Client: My target is the putative glyoxalase superfamily protein PhnB from Micrococcales: MDVGMWLSLTCEDADAMMRWLTVLGFEERAVFREERDPSFVQNAEYRWAKGGGVMISTSAERSAWPVRPGTAAVYLLCDDPDELHARALAAGGTSLREPDDQDYGGRVAVVRDPEGNLWSVGTYAGA

My starting nanobody is: QVQLQESGGGLVQAGGSLRLSCAASGQTDGIRYMGWFRQAPGKEREFVALILLSRGSTYYADSVQGRFTISRDNAETTVYLQMNSLKPEDTAVYYCAAWKRPSSGSNILTQYWGQGTQVTVSS

A model of the two together, with the target as the first chain:
Amino acid sequence: MDVGMWLSLTCEDADAMMRWLTVLGFEERAVFREERDPSFVQNAEYRWAKGGGVMISTSAERSAWPVRPGTAAVYLLCDDPDELHARALAAGGTSLREPDDQDYGGRVAVVRDPEGNLWSVGTYAGA
Amino acid sequence: QVQLQESGGGLVQAGGSLRLSCAASGQTDGIRYMGWFRQAPGKEREFVALILLSRGSTYYADSVQGRFTISRDNAETTVYLQMNSLKPEDTAVYYCAAWKRPSSGSNILTQYWGQGTQVTVSS
């Protein structure tokens, strides 16, 4: 219900990243665009079913928020990393590591999204 | 390097069926996935179907689930897309794609694309 942790992603192409999130299975909750330039996303909010969320905004050169597009690394807890990896390929991502079983237990895959952020998707829920 | 050649496109009435083929040639060792995307005029390319060649696992876009079936012929590295219950909105150029793992120690898959085959569904 309440989301206590949000990743902020600054994007060159916010619509492409919003499509990425949707194909991976995030739920879109809100989208706020500039009135005079709808390609500029002020904020878009996405939730992950197992908890957490992502906020998307279009990169602005003079922003007080000095985060460069493509620099994030994200771990998504999921039941089926094989399915998520397939969805990532479908969404135009690059497979860095196909789904594989790990010595510590669990299964993980690693993909890169169209802007270069890294996404690990796996079954390990943390300690 | 991998070459992908699509075939089987054409004109078909709504409600009809069509079967696309994609043959991979060249350095096909290490192909892990093959799949289909499509692009209608004025729209972005969208995912249709994917198959993992080693296990036969398949994945589909919601818009085609239950109507389209991807399959393979492992002996020739050929994949097929059986399209049933076709609708005018399925009209697009259909592209074959393949993801190959290099023979070196890299885990990164390289993507290859075919030239596309036109599917037109008339009402």
């Amino acid at each position: 219900m309440d989301v206590g942790m949000w990743l902020s992603l600054t994007c060159e192409d916010a619509d492409a990243m919003m499509r990425w999130l949707t194909v991976l299975g995030f739920e879109e909750r809100a989208v706020f665009r500039e009135e005079r330039d709808p390609s500029f996303v002020q904020n878009a909010e996405y939730r992950w079913a197992k908890g957490g969320g992502v906020m998307i905004s279009t990169s602005a050169e003079r922003s007080a928020w000095p985060v460069r597009p493509g620099t994030a690394a994200v771990y998504l807890l999921c039941d089926d990393p094989d399915e998520l990896h397939a969805r990532a390929l479908a969404a135009g991502g690059t497979s860095l590591r196909e789904p594989d079983d790990q010595d510590y237990g669990g299964r993980v895959a690693v993909v890169r999204d169209p802007e270069g952020n890294l996404w690990s998707v796996g079954t390990y829920a943390g300690a | 390097q991998v070459q992908l050649q699509e075939s089987g496109g054409g004109l078909v009435q709504a409600g009809g069926s069509l079967r696309l083929s994609c043959a991979a040639s060249g350095q096909t060792d290490g192909i892990r996935y093959m799949g289909w995307f499509r692009q209608a005029p004025g729209k972005e390319r969208e995912f249709v179907a994917l198959i993992l060649l080693s296990r036969g696992s398949t994945y589909y876009a919601d818009s085609v689930q239950g109507r389209f079936t991807i399959s393979r012929d492992n002996a020739e590295t050929t994949v097929y897309l059986q399209m049933n219950s076709l609708k005018p909105e399925d009209t697009a150029v259909y592209y074959c794609a393949a993801w190959k793992r290099p023979s070196s120690g890299s885990n990164i898959l390289t993507q290859y694309w075919g030239q596309g085959t036109q599917v037109t569904v008339s009402s």

Where does it sit?

Consultant: Across a helix and a neighbouring strand. Numbering each chain sequentially, binder Y33, F37, F47, L50, Y59 and W99 cover the target helix from E83 to A90. In CDR3, I108 and L109 meet the strand at target L96 and S95. Binder R32 and E44 form salt bridges with target E98 and R19, respectively. All structures and outcomes here are predictions, without experimental support.

Client: Does R55->Y with I108->L compromise binding?

Consultant: Yes, severely, according to the prediction. Binder R55 has no stable partner, while I108 rests against target L96. The new design cannot be placed reliably, so contacts don't explain the loss. The start remains the parent, the best design so far.

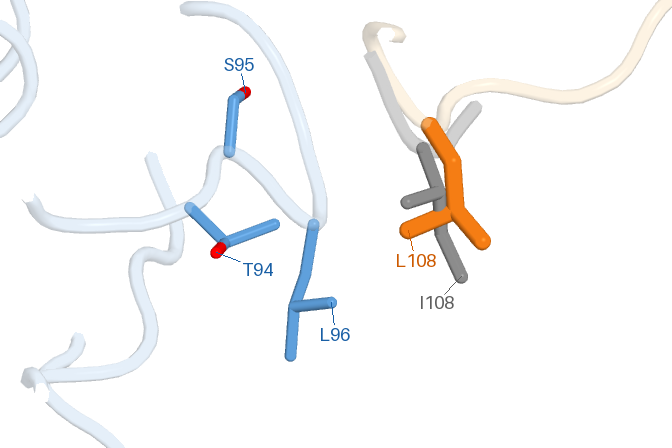
I108->L near target T94, S95 and L96, with the old side chain gray, the new orange and target residues blue. Throughout, dashed lines are the polar contacts of just the one model drawn; a bond that most other predictions lack is treated as absent in the text.

Client: Is Y33->F with Y59->L deleterious?

Consultant: Yes, it is predicted to be. In CDR1, F33 lacks the hydroxyl and loses Y33's hydrogen bond to target H85. In CDR2, L59 keeps target E83 but trades A86 for R87. The binder shifts, gaining other CDR2 contacts but losing I108's packing and L109's backbone hydrogen bond on the strand, which may contribute to the decline.

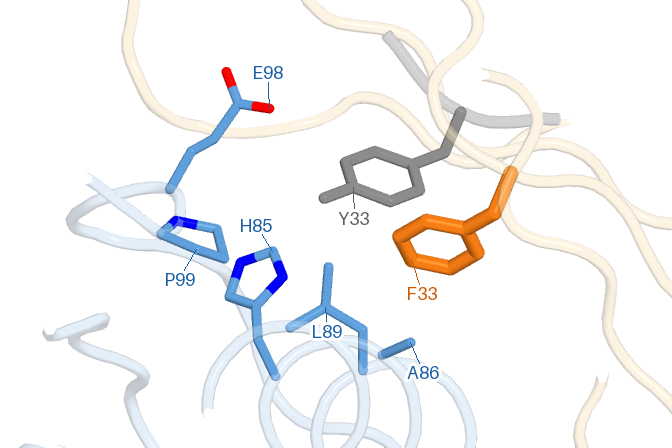
Y33->F beside target H85, A86, L89 and E98.

Client: Does L50->N with L109->G improve on the parent?

Consultant: No, modelled binding declines sharply, with no dependable pose. Binder L50 covers target A86 and L89, and L109 lies against S95 and E98. Removing both leucines probably strips away useful nonpolar packing.

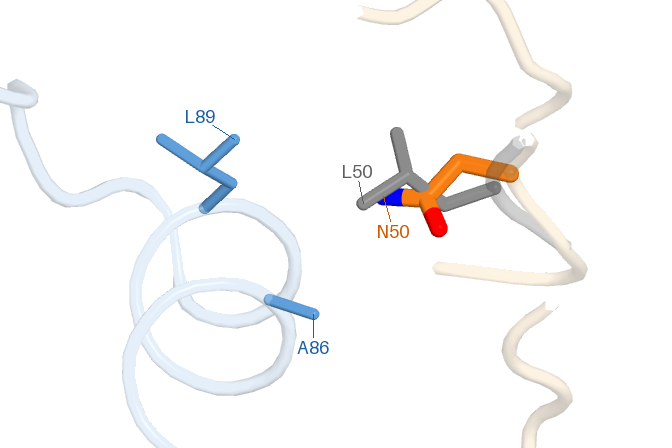
L50->N, overlaid on the parent's pose, near target A86 and L89.

Client: Is R32->P with R55->E beneficial, detrimental or neutral?

Consultant: Highly detrimental in the prediction, with placement uncertain. Proline cannot reproduce binder R32's salt bridge to target E98, and E55 adds negative charge near an acidic site. Either could be responsible.

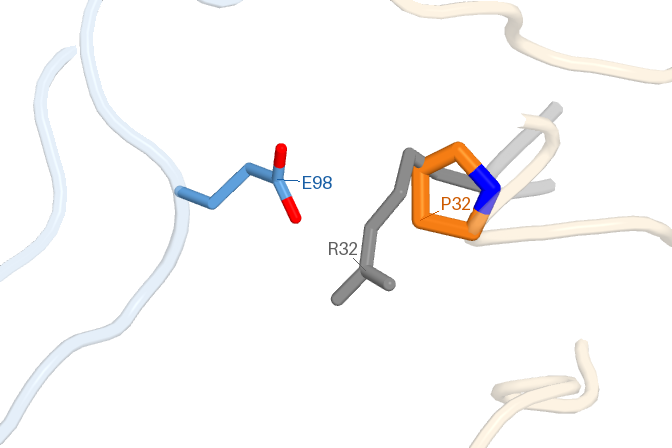
R32->P beside target E98.

Client: Does the design with N107->D and I108->K outperform the parent?

Consultant: No, it is expected to underperform. Binder 107 only grazes the strand before and after, while K108 keeps target L96 and adds T94. These contacts offer no clear cause.

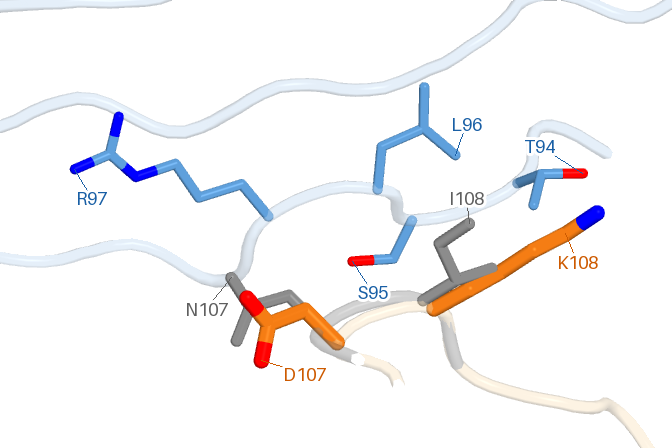
N107->D and I108->K along target T94 to R97.

Client: Do L52->I and N107->Y push affinity up or down?

Consultant: Predicted affinity goes far down. Binder L52 has no lasting contact, and N107 just brushes target S95 to R97. Tyrosine might crowd the strand, but there is no trustworthy pose to check.

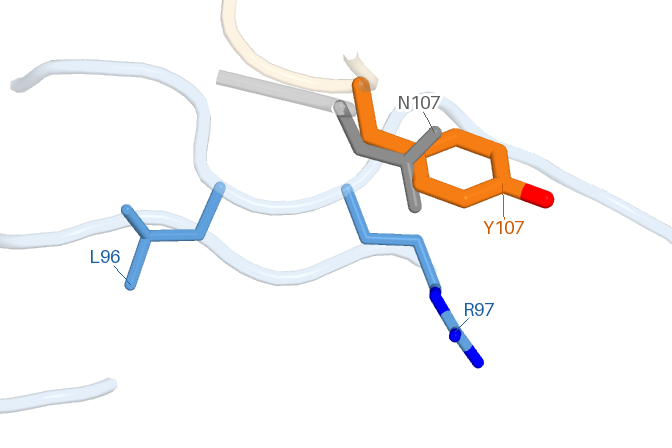
N107->Y near target L96 and R97.

Client: Does L52->I compromise binding when paired with R101->H?

Consultant: Yes, computed binding suffers greatly, and the placement is unresolved. Binder R101 only skims target E98. Suspicion falls on the recurring L52->I, though no design tests it alone.

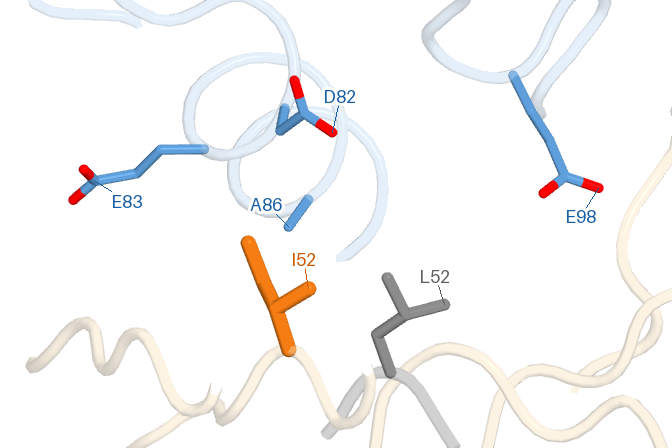
L52->I with target D82, E83, A86 and E98.

Client: Is S106->G with I108->T deleterious?

Consultant: No, it is predicted to be advantageous, and this becomes the parent. Binder 106 has no steady partner either way, and T108 meets target L96 as isoleucine does. Glycine's flexibility or threonine's smaller size may suit the loop, but the contacts don't say.

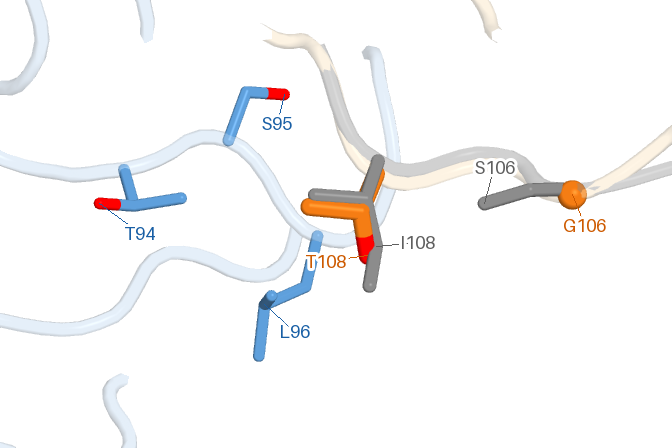
S106->G and I108->T near target T94, S95 and L96.

Client: Against that parent, do S57->R and N107->S improve binding?

Consultant: Yes, modelled binding improves, and both swaps carry forward. Where binder S57 has no regular contact, R57 reaches target D80 and E83 to form salt bridges. S107 turns a glancing contact into a hydrogen bond with the backbone of target L96. Both plausibly help.

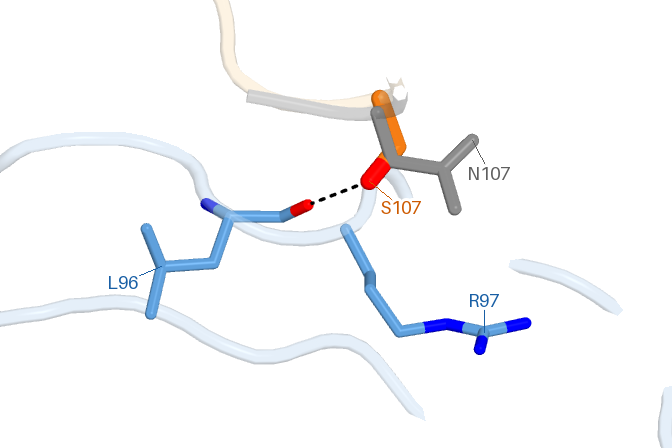
N107->S beside target L96 and R97.

Client: How would you label L52->N with S107->T?

Consultant: Beneficial by prediction, making this the parent. Binder 52 still lacks a stable partner, and T107's hydroxyl preserves the bond to target L96. Binder Y33 moves its hydrogen bond from target H85 to E98, while binder R55 nears the like-charged target R107. The source of the gain is unclear.

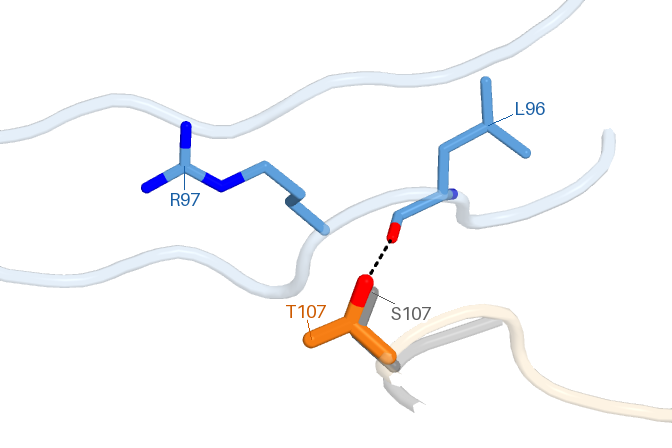
S107->T beside target L96 and R97.

Client: Does Y59->I with T107->K outperform that parent?

Consultant: No, it is predicted to underperform badly. Binder I59 retains the tyrosine's contacts with target E83 and A86 and adds R87. K107 gives up the hydrogen bond to target L96 and puts positive charge beside R97, a likely penalty, though the swaps aren't separated.

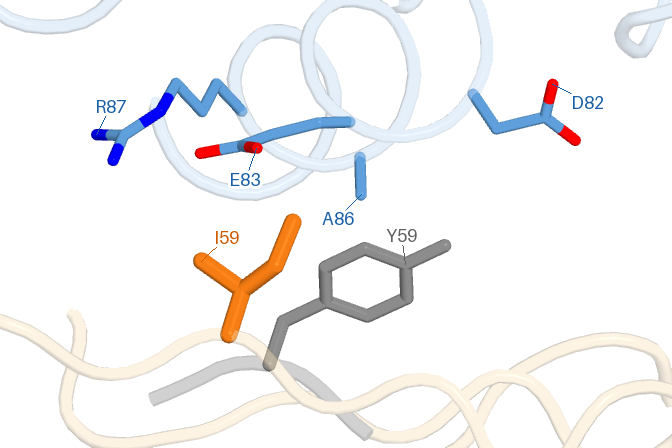
Y59->I among target D82, E83, A86 and R87.

Client: Which way do Y59->N and W99->R move affinity?

Consultant: Steeply down in the prediction, leaving no credible pose. Binder Y59 lies over target E83 and A86, and W99 over L89. Polar replacements probably cover this helix less well than aromatic rings.

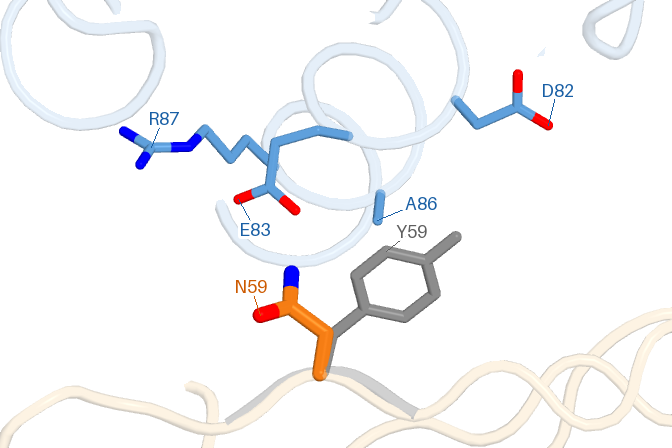
Y59->N, overlaid on the parent's pose, near target E83 and A86.

Client: Does Y33->R with T107->V compromise binding?

Consultant: Yes, the expected loss is large, and the pose is uncertain. Binder Y33 nestles against target H85, L89 and E98, where arginine may fit poorly. Valine resembles binder T107 in shape but lacks the hydroxyl for bonding to target L96.

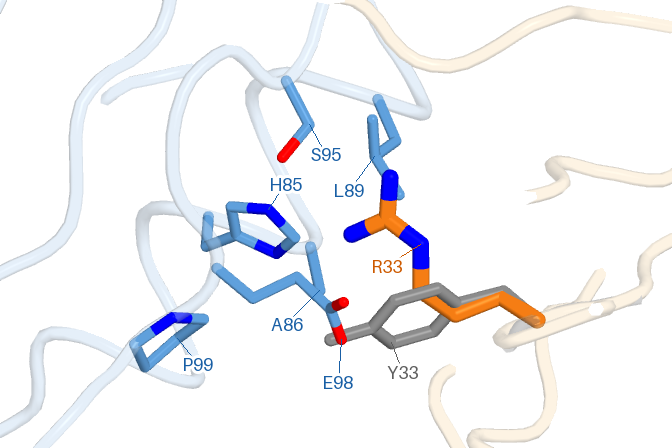
Y33->R, overlaid on the parent's pose, near target H85, A86, L89 and E98.

Client: Is Y33->M with R57->N deleterious?

Consultant: Yes, strongly so, as modelled. Binder M33 keeps only target L89, losing H85 and E98, and N57 forfeits the salt bridges to D80 and E83. A new bridge from binder R55 to target D82 apparently cannot compensate.

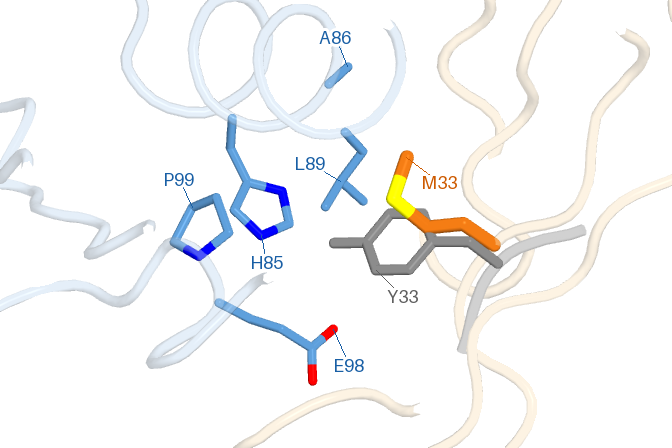
Y33->M beside target H85, L89 and E98.

Client: Does Y33->R with T108->Y improve binding?

Consultant: No, predicted binding falls far below the parent's. Binder Y33's ring is gone again, and tyrosine may be too bulky where T108 meets target L96. Without a reliable pose, both explanations are tentative.

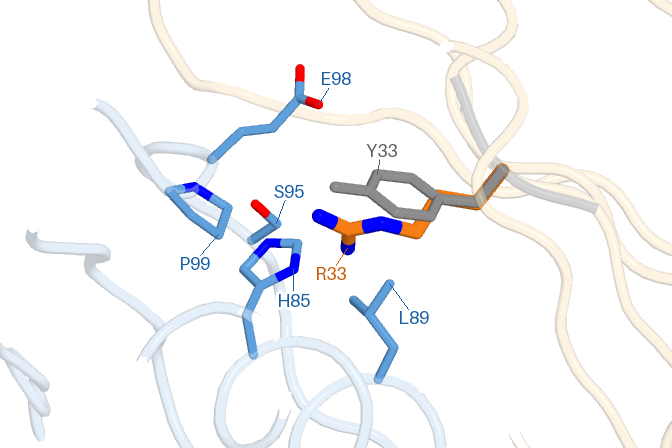
Y33->R, overlaid on the parent's pose, near target H85, L89, S95 and E98.

Client: Which design is best overall?

Consultant: The one carrying L52->N, S57->R, S106->G, N107->T and I108->T. It has a confidently modelled interface and is predicted to bind far better than the start: QVQLQESGGGLVQAGGSLRLSCAASGQTDGIRYMGWFRQAPGKEREFVALINLSRGRTYYADSVQGRFTISRDNAETTVYLQMNSLKPEDTAVYYCAAWKRPSSGGTTLTQYWGQGTQVTVSS

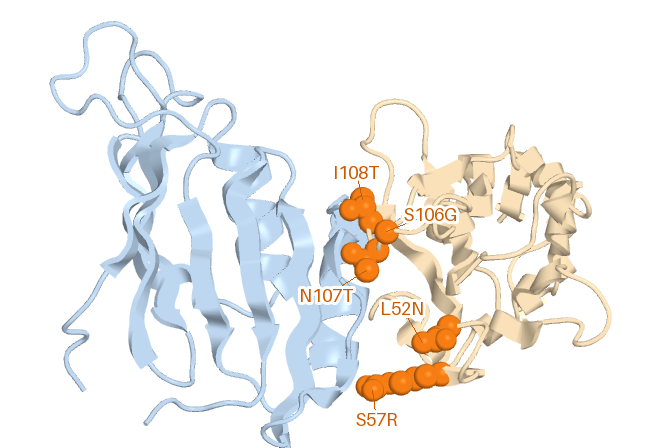
The final complex, with the target pale blue, the binder pale orange and changed side chains as orange spheres.

Client: What does this target want from a binder?

Consultant: The predictions favor aromatic and nonpolar cover for its helix, from binder Y33, F37, F47, L50, Y59 and W99, with Y33 also supplying a hydrogen bond. Around that, they favor complementary charges: binder R32 against target E98, R57 against D80 and E83, and E44 against R19. Along the strand, they favor a small hydroxyl side chain at binder 107, a compact threonine at 108, and L109 with its backbone bond to target S95.

They argue against replacing those tyrosines, removing nonpolar packing or salt bridges, and putting bulk or charge at binder 107 or 108. Since swaps come in pairs, and binder F37, E44 and F47 never vary, each preference remains an inference.